Client: A loop tryptophan, with acidic helix residues nearby, marks this site on methionine adenosyltransferase from the spotted fever group.

The target sequence, possibly a single domain, is: MVFGYACNETDSFMPAPIYYAHLLMTRQVYLRKQNILSWLRPDAQSQVTLRYENNKPIAIDTVVLSTQHHPAIQQKDLIEAVMEEIIKQALPSNLLHKDTKYLINPTGRFL

The starting binder, a nanobody, is: QVQLVESGGGLVQPGGSLRLSCAASGFNFKISSLNWVRQPPGKGLEWVSGISAYEGNTVYADSVEGRFTIIRDNDKKMVYLQMTSLKTEDTAVYYCAKDVRMPNGRNVEGFTHEGQGTQVTVSS

This is the structural model for those sequences.
Amino acid sequence: MVFGYACNETDSFMPAPIYYAHLLMTRQVYLRKQNILSWLRPDAQSQVTLRYENNKPIAIDTVVLSTQHHPAIQQKDLIEAVMEEIIKQALPSNLLHKDTKYLINPTGRFL
Amino acid sequence: QVQLVESGGGLVQPGGSLRLSCAASGFNFKISSLNWVRQPPGKGLEWVSGISAYEGNTVYADSVEGRFTIIRDNDKKMVYLQMTSLKTEDTAVYYCAKDVRMPNGRNVEGFTHEGQGTQVTVSS
Repeated sequence: MVFGYACNETDSFMPAPIYYAHLLMTRQVYLRKQNILSWLRPDAQSQVTLRYENNKPIAIDTVVLSTQHHPAIQQKDLIEAVMEEIIKQALPSNLLHKDTKYLINPTGRFL
Repeated sequence: QVQLVESGGGLVQPGGSLRLSCAASGFNFKISSLNWVRQPPGKGLEWVSGISAYEGNTVYADSVEGRFTIIRDNDKKMVYLQMTSLKTEDTAVYYCAKDVRMPNGRNVEGFTHEGQGTQVTVSS
């Protein structure tokens, strides 16, 4: 069986929120597997909420990213790295607004 | 912007020693893995050594293991390469790097640096 859905929201024919969440996770895996951010651990998840106008995405409203990490990294450093190395690198800058909300490990540490 | 400035290279005889230094700025050093990469004359980039954040795990290419030691100093934002028992095949320009891309596990395809590197020449 093939899970297929087709839409014209992105080049991949996925709905845009799922596509952008996938890009975030692909970037996390890359940084971890290439040992660029060696403190990243495998368990991670993300969610992207979009604002639409005329059925087209015009802005990212909210990014939620939770990632398992080495116990020694401080929350401040983790938030900075996720913002600069994952979110800003994976998501299109024209959709990231000054009003975009970012929730990174919002329930605290994720060991 | 990321800057990595290498120094400490020079001319040395086989069997000699050198210590390379790398001063880092423009990124969060303490959370990053750091690496040394070299480019021998007329050849491509070759990964030499890496050191992880936090636990400080070190990894070396087979060609240098036992002779080279990678060291990091988070307070000074410095990474070092202590080289001993140098051989003529160690002659290269040496770069430090934080983002080293090795899709086949052997060859460095790319890395993040702005520096010129430091020349190490091992010659009688």

Consultant: That tryptophan is the target's W39. Numbering runs sequentially along each chain, without an antibody scheme. Every structure and binding outcome we discuss is computed, and none is measured.

Client: The binder's E55 rests against the target's H70. Does E55N leave affinity intact?

Consultant: No, predicted affinity drops, so E55 stays. The variant has no reliable modelled position on the target. Asparagine is shorter and neutral, so the reach or charge of glutamate probably matters beside H70.

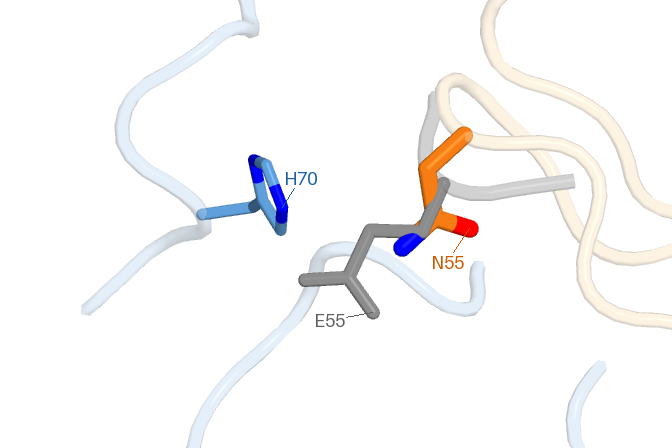
E55N is overlaid on the earlier pose near target H70, with the old side chain gray, the new one orange and target residues blue. Each close-up shows one of several predicted models, with close polar atoms joined by dashes; a bond that most other predictions lack is treated as absent in the text.

Client: The binder's D99 only grazes target Y30 and I36. Tighter or looser binding after D99K?

Consultant: Looser, by prediction, and the binder's placement becomes uncertain. Such faint contacts don't explain the loss, though reversing the charge might disturb the binder's own loop.

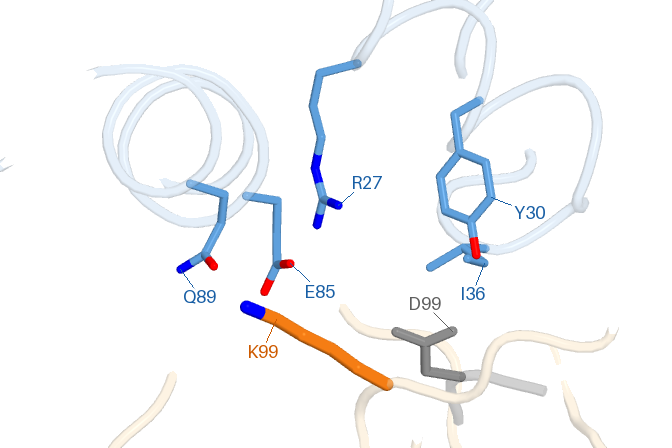
D99K is shown with target Y30, I36 and E85.

Client: Binder N28 hydrogen-bonds to target D77 and E80, A53's backbone bonds to target S38, and V100 brushes target Q34. True or false: a variant with N28K, A53H and V100T would outperform the best design so far.

Consultant: False, it is expected to underperform, and no trustworthy complex emerges. Histidine may crowd S38, or lysine may spoil the hydrogen bonds, but the three effects can't be separated.

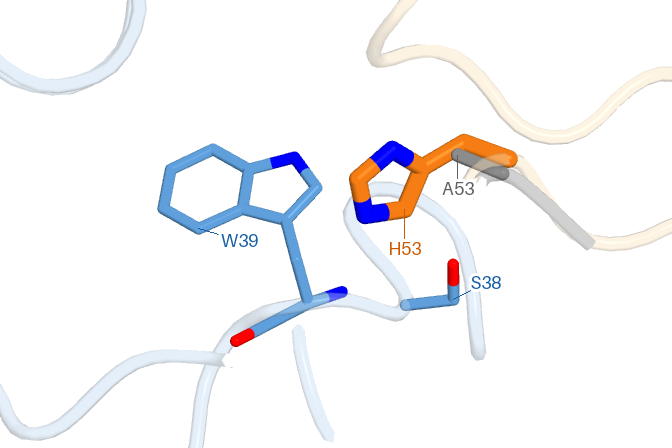
A53H is overlaid on the earlier pose beside target S38 and W39.

Client: Binder I31 lies against target W39, I73 and D77, with a backbone hydrogen bond to W39. Binder S52 and V100 skim target S38 and Q34, respectively. Does affinity survive I31T, S52R and V100L together?

Consultant: No, computed affinity falls, with no clear docking arrangement. A polar threonine in a greasy spot or a bulky arginine beside S38 could be responsible, but neither is isolated here.

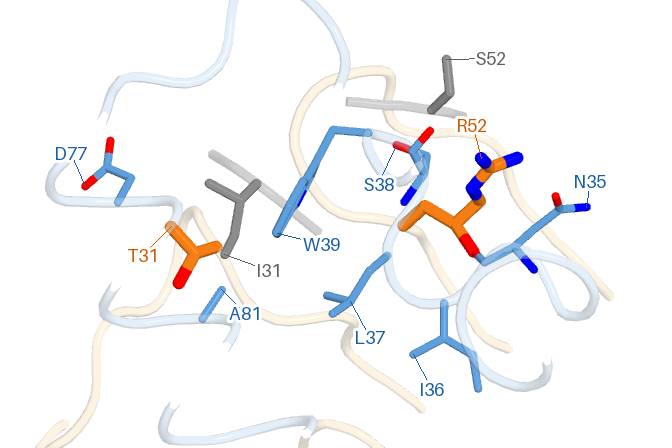
I31T and S52R appear with target S38, W39 and D77.

Client: The ring of binder Y54 sits against target W39, A72 and I73. Tighter or looser with Y54R?

Consultant: Looser in the predictions, which leave its contacts unresolved. Those target residues form a largely nonpolar patch, which likely suits a flat ring better than a flexible, charged chain.

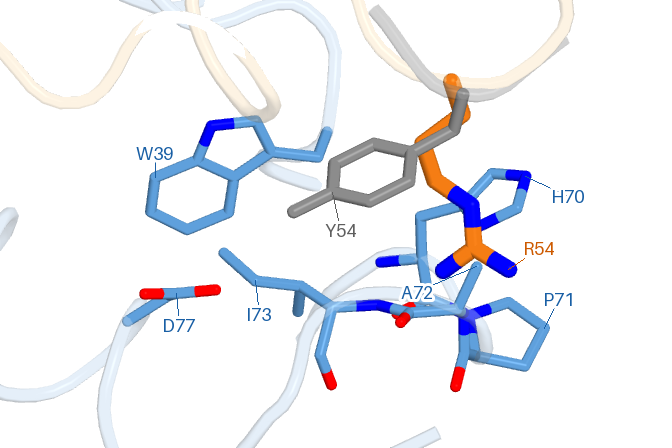
Y54R is overlaid on the earlier pose among target W39, A72 and I73.

Client: Binder S52 hardly reaches target S38. True or false: S52T would beat the best design so far.

Consultant: True, it is predicted to bind better, and T52 is carried forward. Threonine now nestles against S38. It keeps the hydroxyl and adds a methyl group, which plausibly fills a small gap.

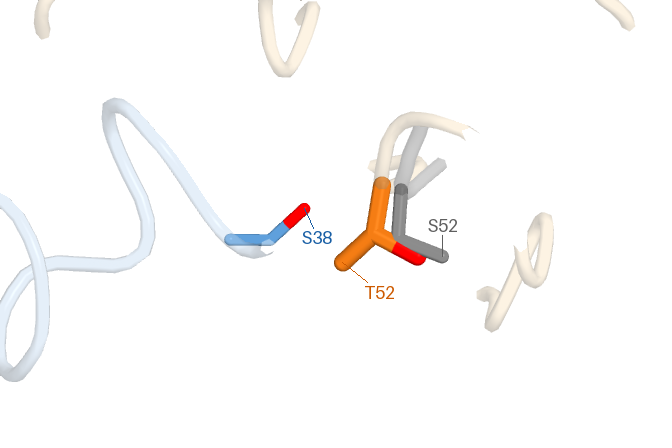
S52T is shown beside target S38.

Client: Binder K30 forms a salt bridge with target D77. Does K30R preserve affinity?

Consultant: No, modelled affinity drops, and the variant can't be placed with confidence. Both residues are positive, so charge alone seems insufficient. Arginine's broad, flat tip may fit less well than lysine's compact amine.

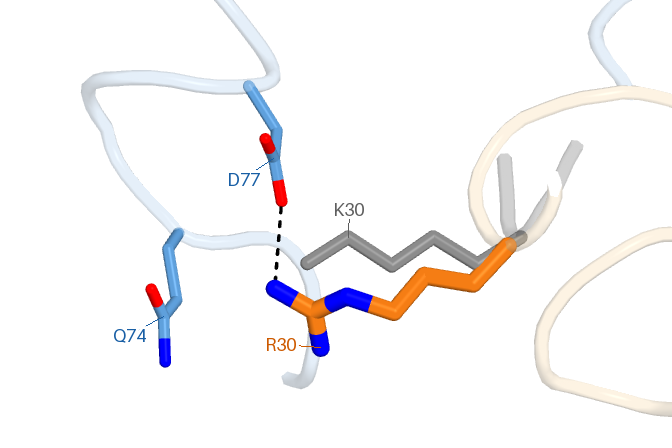
K30R is shown with target Q74 and D77.

Client: In the best design so far, binder Y54 contacts target W39, H70, A72 and I73. Tighter or looser after Y54W?

Consultant: Far looser, as computed, with no dependable binding geometry. The double ring may be too large, or tyrosine's hydroxyl may be missed. Since arginine also loses, this patch appears to favor tyrosine's particular shape.

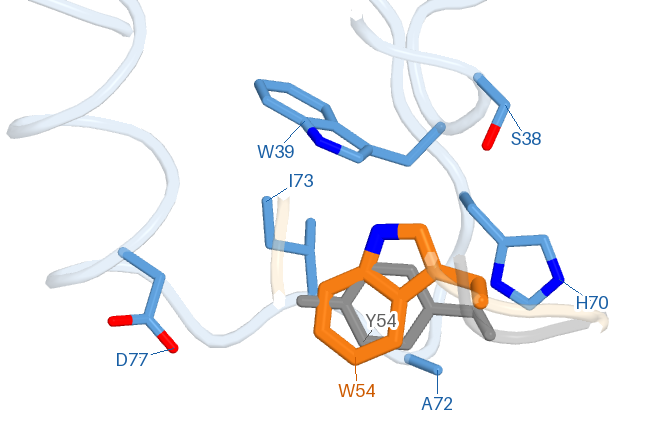
Y54W appears among target W39, H70, A72 and I73.

Client: Binder S32 makes only glancing contact with target I36. True or false: S32Y would outperform the best design so far.

Consultant: True, by a large predicted margin, so Y32 joins T52. The tyrosine lies against target L37 and E85 and hydrogen-bonds to E85. It probably spans a space that serine leaves empty, burying surface while delivering a hydroxyl to the carboxylate.

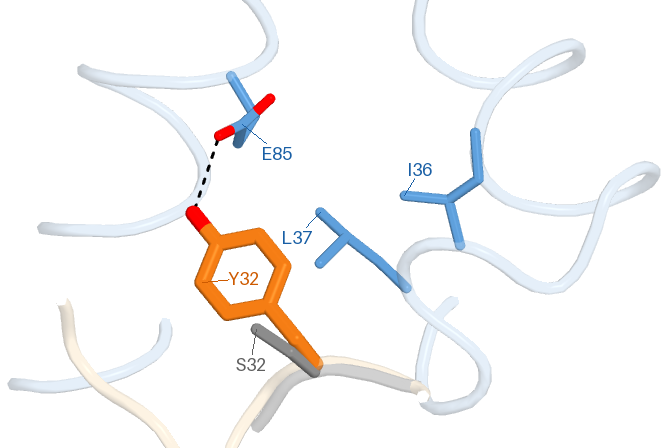
S32Y is shown with target I36, L37 and E85.

Client: Binder I31 now touches target D77 and A81, keeping its backbone bond to W39. Y32 has those L37 and E85 contacts, while binder S33 leans on target I36 and hydrogen-bonds to the backbones of N35 and I36. Do I31L, Y32W and S33Y together leave affinity intact?

Consultant: No, predicted affinity falls sharply, and the complex is poorly defined. Tryptophan lacks the hydroxyl that bonds to E85, and a ring at 33 could force the backbones apart. The blame can't be assigned from this variant alone.

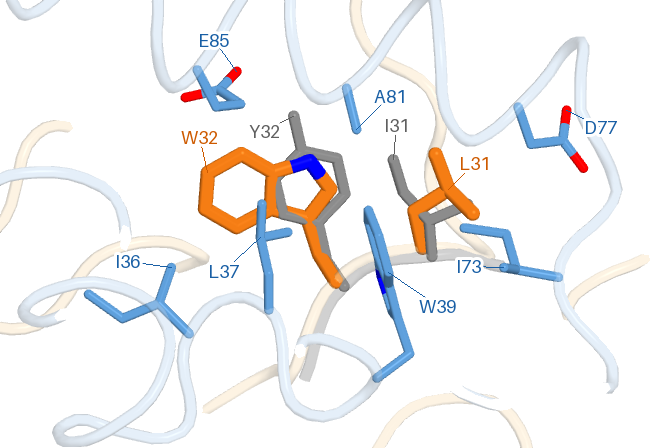
I31L and Y32W appear with target L37, W39, D77 and E85.

Client: Take I31L alone, replacing the isoleucine that contacts target W39, D77 and A81. Tighter or looser?

Consultant: Looser, according to the predictions. Leucine keeps the backbone bond to W39 and the D77 contact, but trades A81 for target I73. Isoleucine branches right next to the backbone, which may help hold this loop in shape. The loss is smaller than the triple variant's, suggesting that Y32W, S33Y or both add harm there.

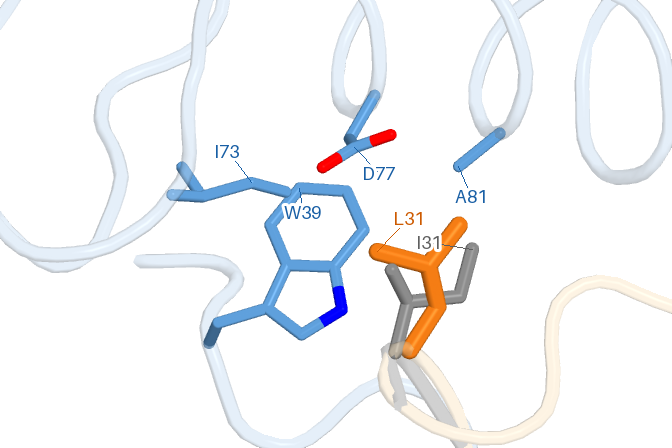
I31L is shown among target W39, I73, D77 and A81.

Client: Binder N28 currently hydrogen-bonds to target D77. True or false: N28R would bind better than the best design so far.

Consultant: False, it is expected to bind worse, even though arginine lies against target D77 and E80 and forms salt bridges with both. The contacts don't explain this. Possibly the bridges fail to repay the cost of stripping water from the charges and immobilizing a long side chain.

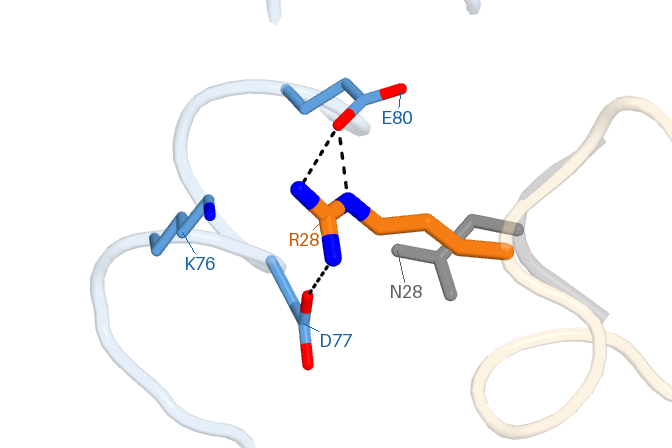
N28R is shown with target K76, D77 and E80.

Client: Binder I31 still contacts target W39, D77 and A81. Binder K98, initially salt-bridged to target E85, now just skirts it and I36, and binder R101 rests on target Q34. Does affinity hold with I31V, K98R and R101P?

Consultant: Predicted affinity actually increases, and all three mutations are carried forward. V31 keeps the backbone bond to W39 without the side-chain packing, R98 forms a salt bridge with E85, and P101 still meets Q34. The bridge may help, proline may stiffen its loop, and valine retains isoleucine's early branching, but none can be credited individually.

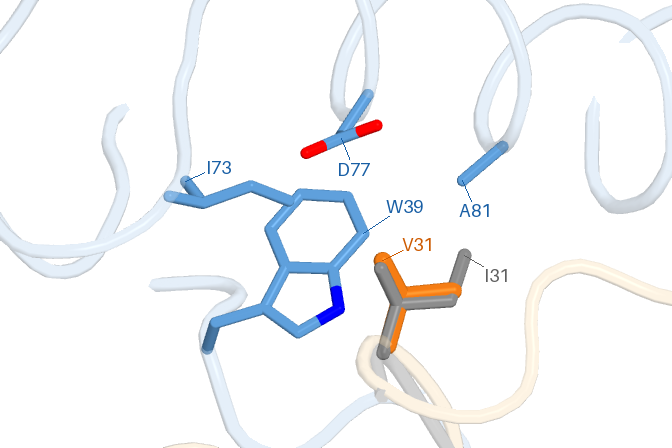
I31V appears with target W39, I73, D77 and A81.

Client: Binder P103 also sits against target Q34. Tighter or looser after P103Y?

Consultant: Neither, really: modelled binding is about the same, so P103 stays. The tyrosine finds no lasting contact with the target, which suggests that the proline's contact contributes little.

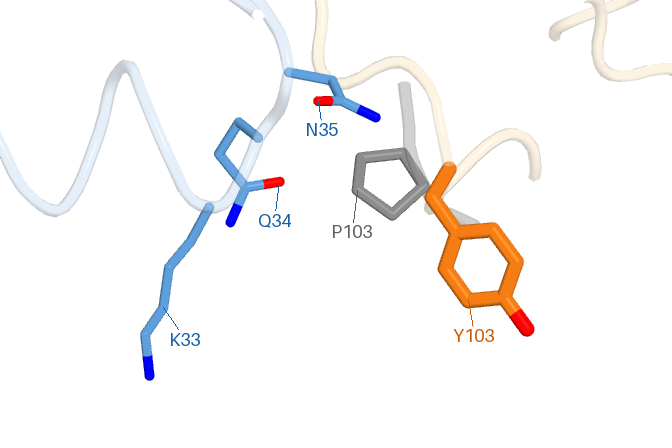
P103Y is shown with target K33, Q34 and N35.

Client: Binder Y32 presses against target L37 and E85 and hydrogen-bonds to the latter. True or false: Y32Q would outperform the best design so far.

Consultant: False, it is predicted to underperform badly. Glutamine only brushes target I36, L37 and E85. It can donate hydrogen bonds in principle, but apparently can't replace the ring's broad surface and rigid reach.

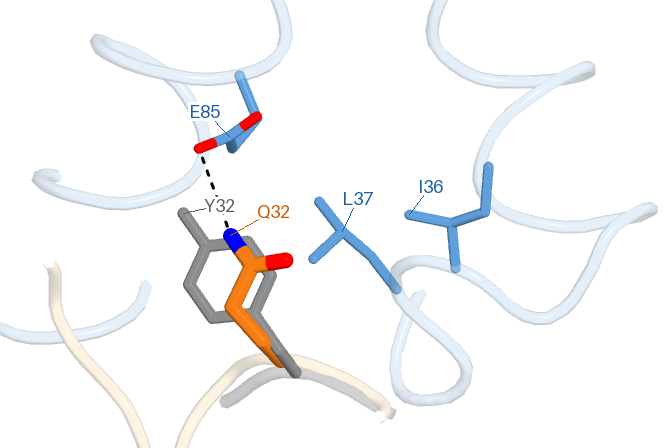
Y32Q is shown beside target I36, L37 and E85.

Client: Binder V31 bonds through its backbone to target W39, and Y32 engages L37 and E85. Binder M102 shares a backbone hydrogen bond with target Q34 and touches N35. Do V31L, Y32H and M102H leave affinity intact?

Consultant: No, computed affinity drops steeply. L31 keeps the W39 bond and touches target I73 and D77. H32 still meets L37 and E85 but loses the hydrogen bond. H102 keeps and adds to the backbone bonding with Q34 while losing N35, and binder D99 settles against target I36. Losing tyrosine's hydroxyl is a plausible cause, consistent with Y32Q, but leucine is already suspect at 31 and H102 isn't examined alone.

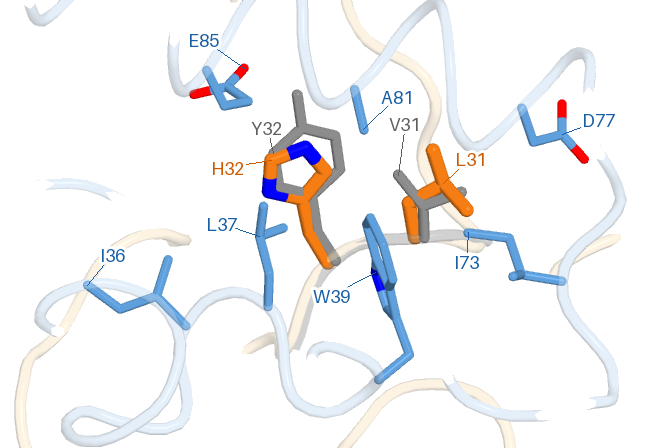
V31L and Y32H appear with target L37, W39, I73, D77 and E85.

Client: Which design ranks best overall?

Consultant: The one carrying I31V, S32Y, S52T, K98R and R101P. It has a confidently modelled interface and is predicted to bind far better than the start.

Its sequence is: QVQLVESGGGLVQPGGSLRLSCAASGFNFKVYSLNWVRQPPGKGLEWVSGITAYEGNTVYADSVEGRFTIIRDNDKKMVYLQMTSLKTEDTAVYYCARDVPMPNGRNVEGFTHEGQGTQVTVSS

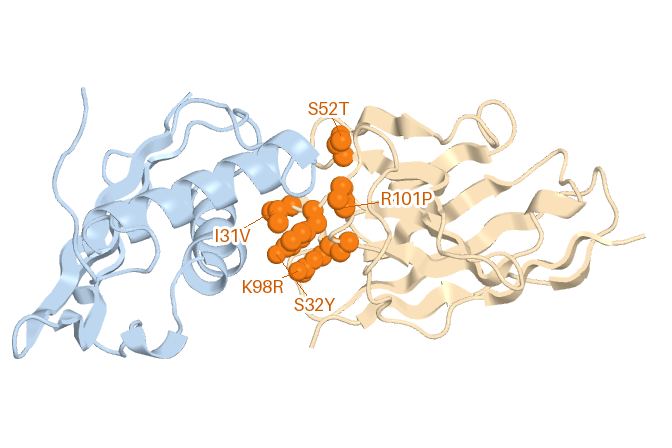
The whole final complex shows the target in pale blue and the binder in pale orange, with side chains that differ from the start as orange spheres.

Client: What does this target want from a binder?

Consultant: The predictions favor two binder tyrosines: Y32, covering target L37 and hydrogen-bonding to E85, and Y54, against target W39, A72 and I73. Along the target stretch from Q34 to W39, they favor backbone hydrogen bonds from binder positions 31, 33, 53 and 102. Compact side chains seem to suit much of that close approach: valine or isoleucine at 31, threonine at 52 and, less certainly, serine at 33 and alanine at 53.

Around these, the favored design pairs binder N28 with target D77 and E80, K30 with D77, R98 with E85, and E55 with R41 and H70. Position 103 appears tolerant.

The predictions argue against leucine at 31, glutamine at 32, arginine or tryptophan at 54, asparagine at 55 and lysine at 99. They also disfavor arginine at 28 or 30, despite the acidic target residues nearby, so a complementary charge seems to help only where the side chain also fits.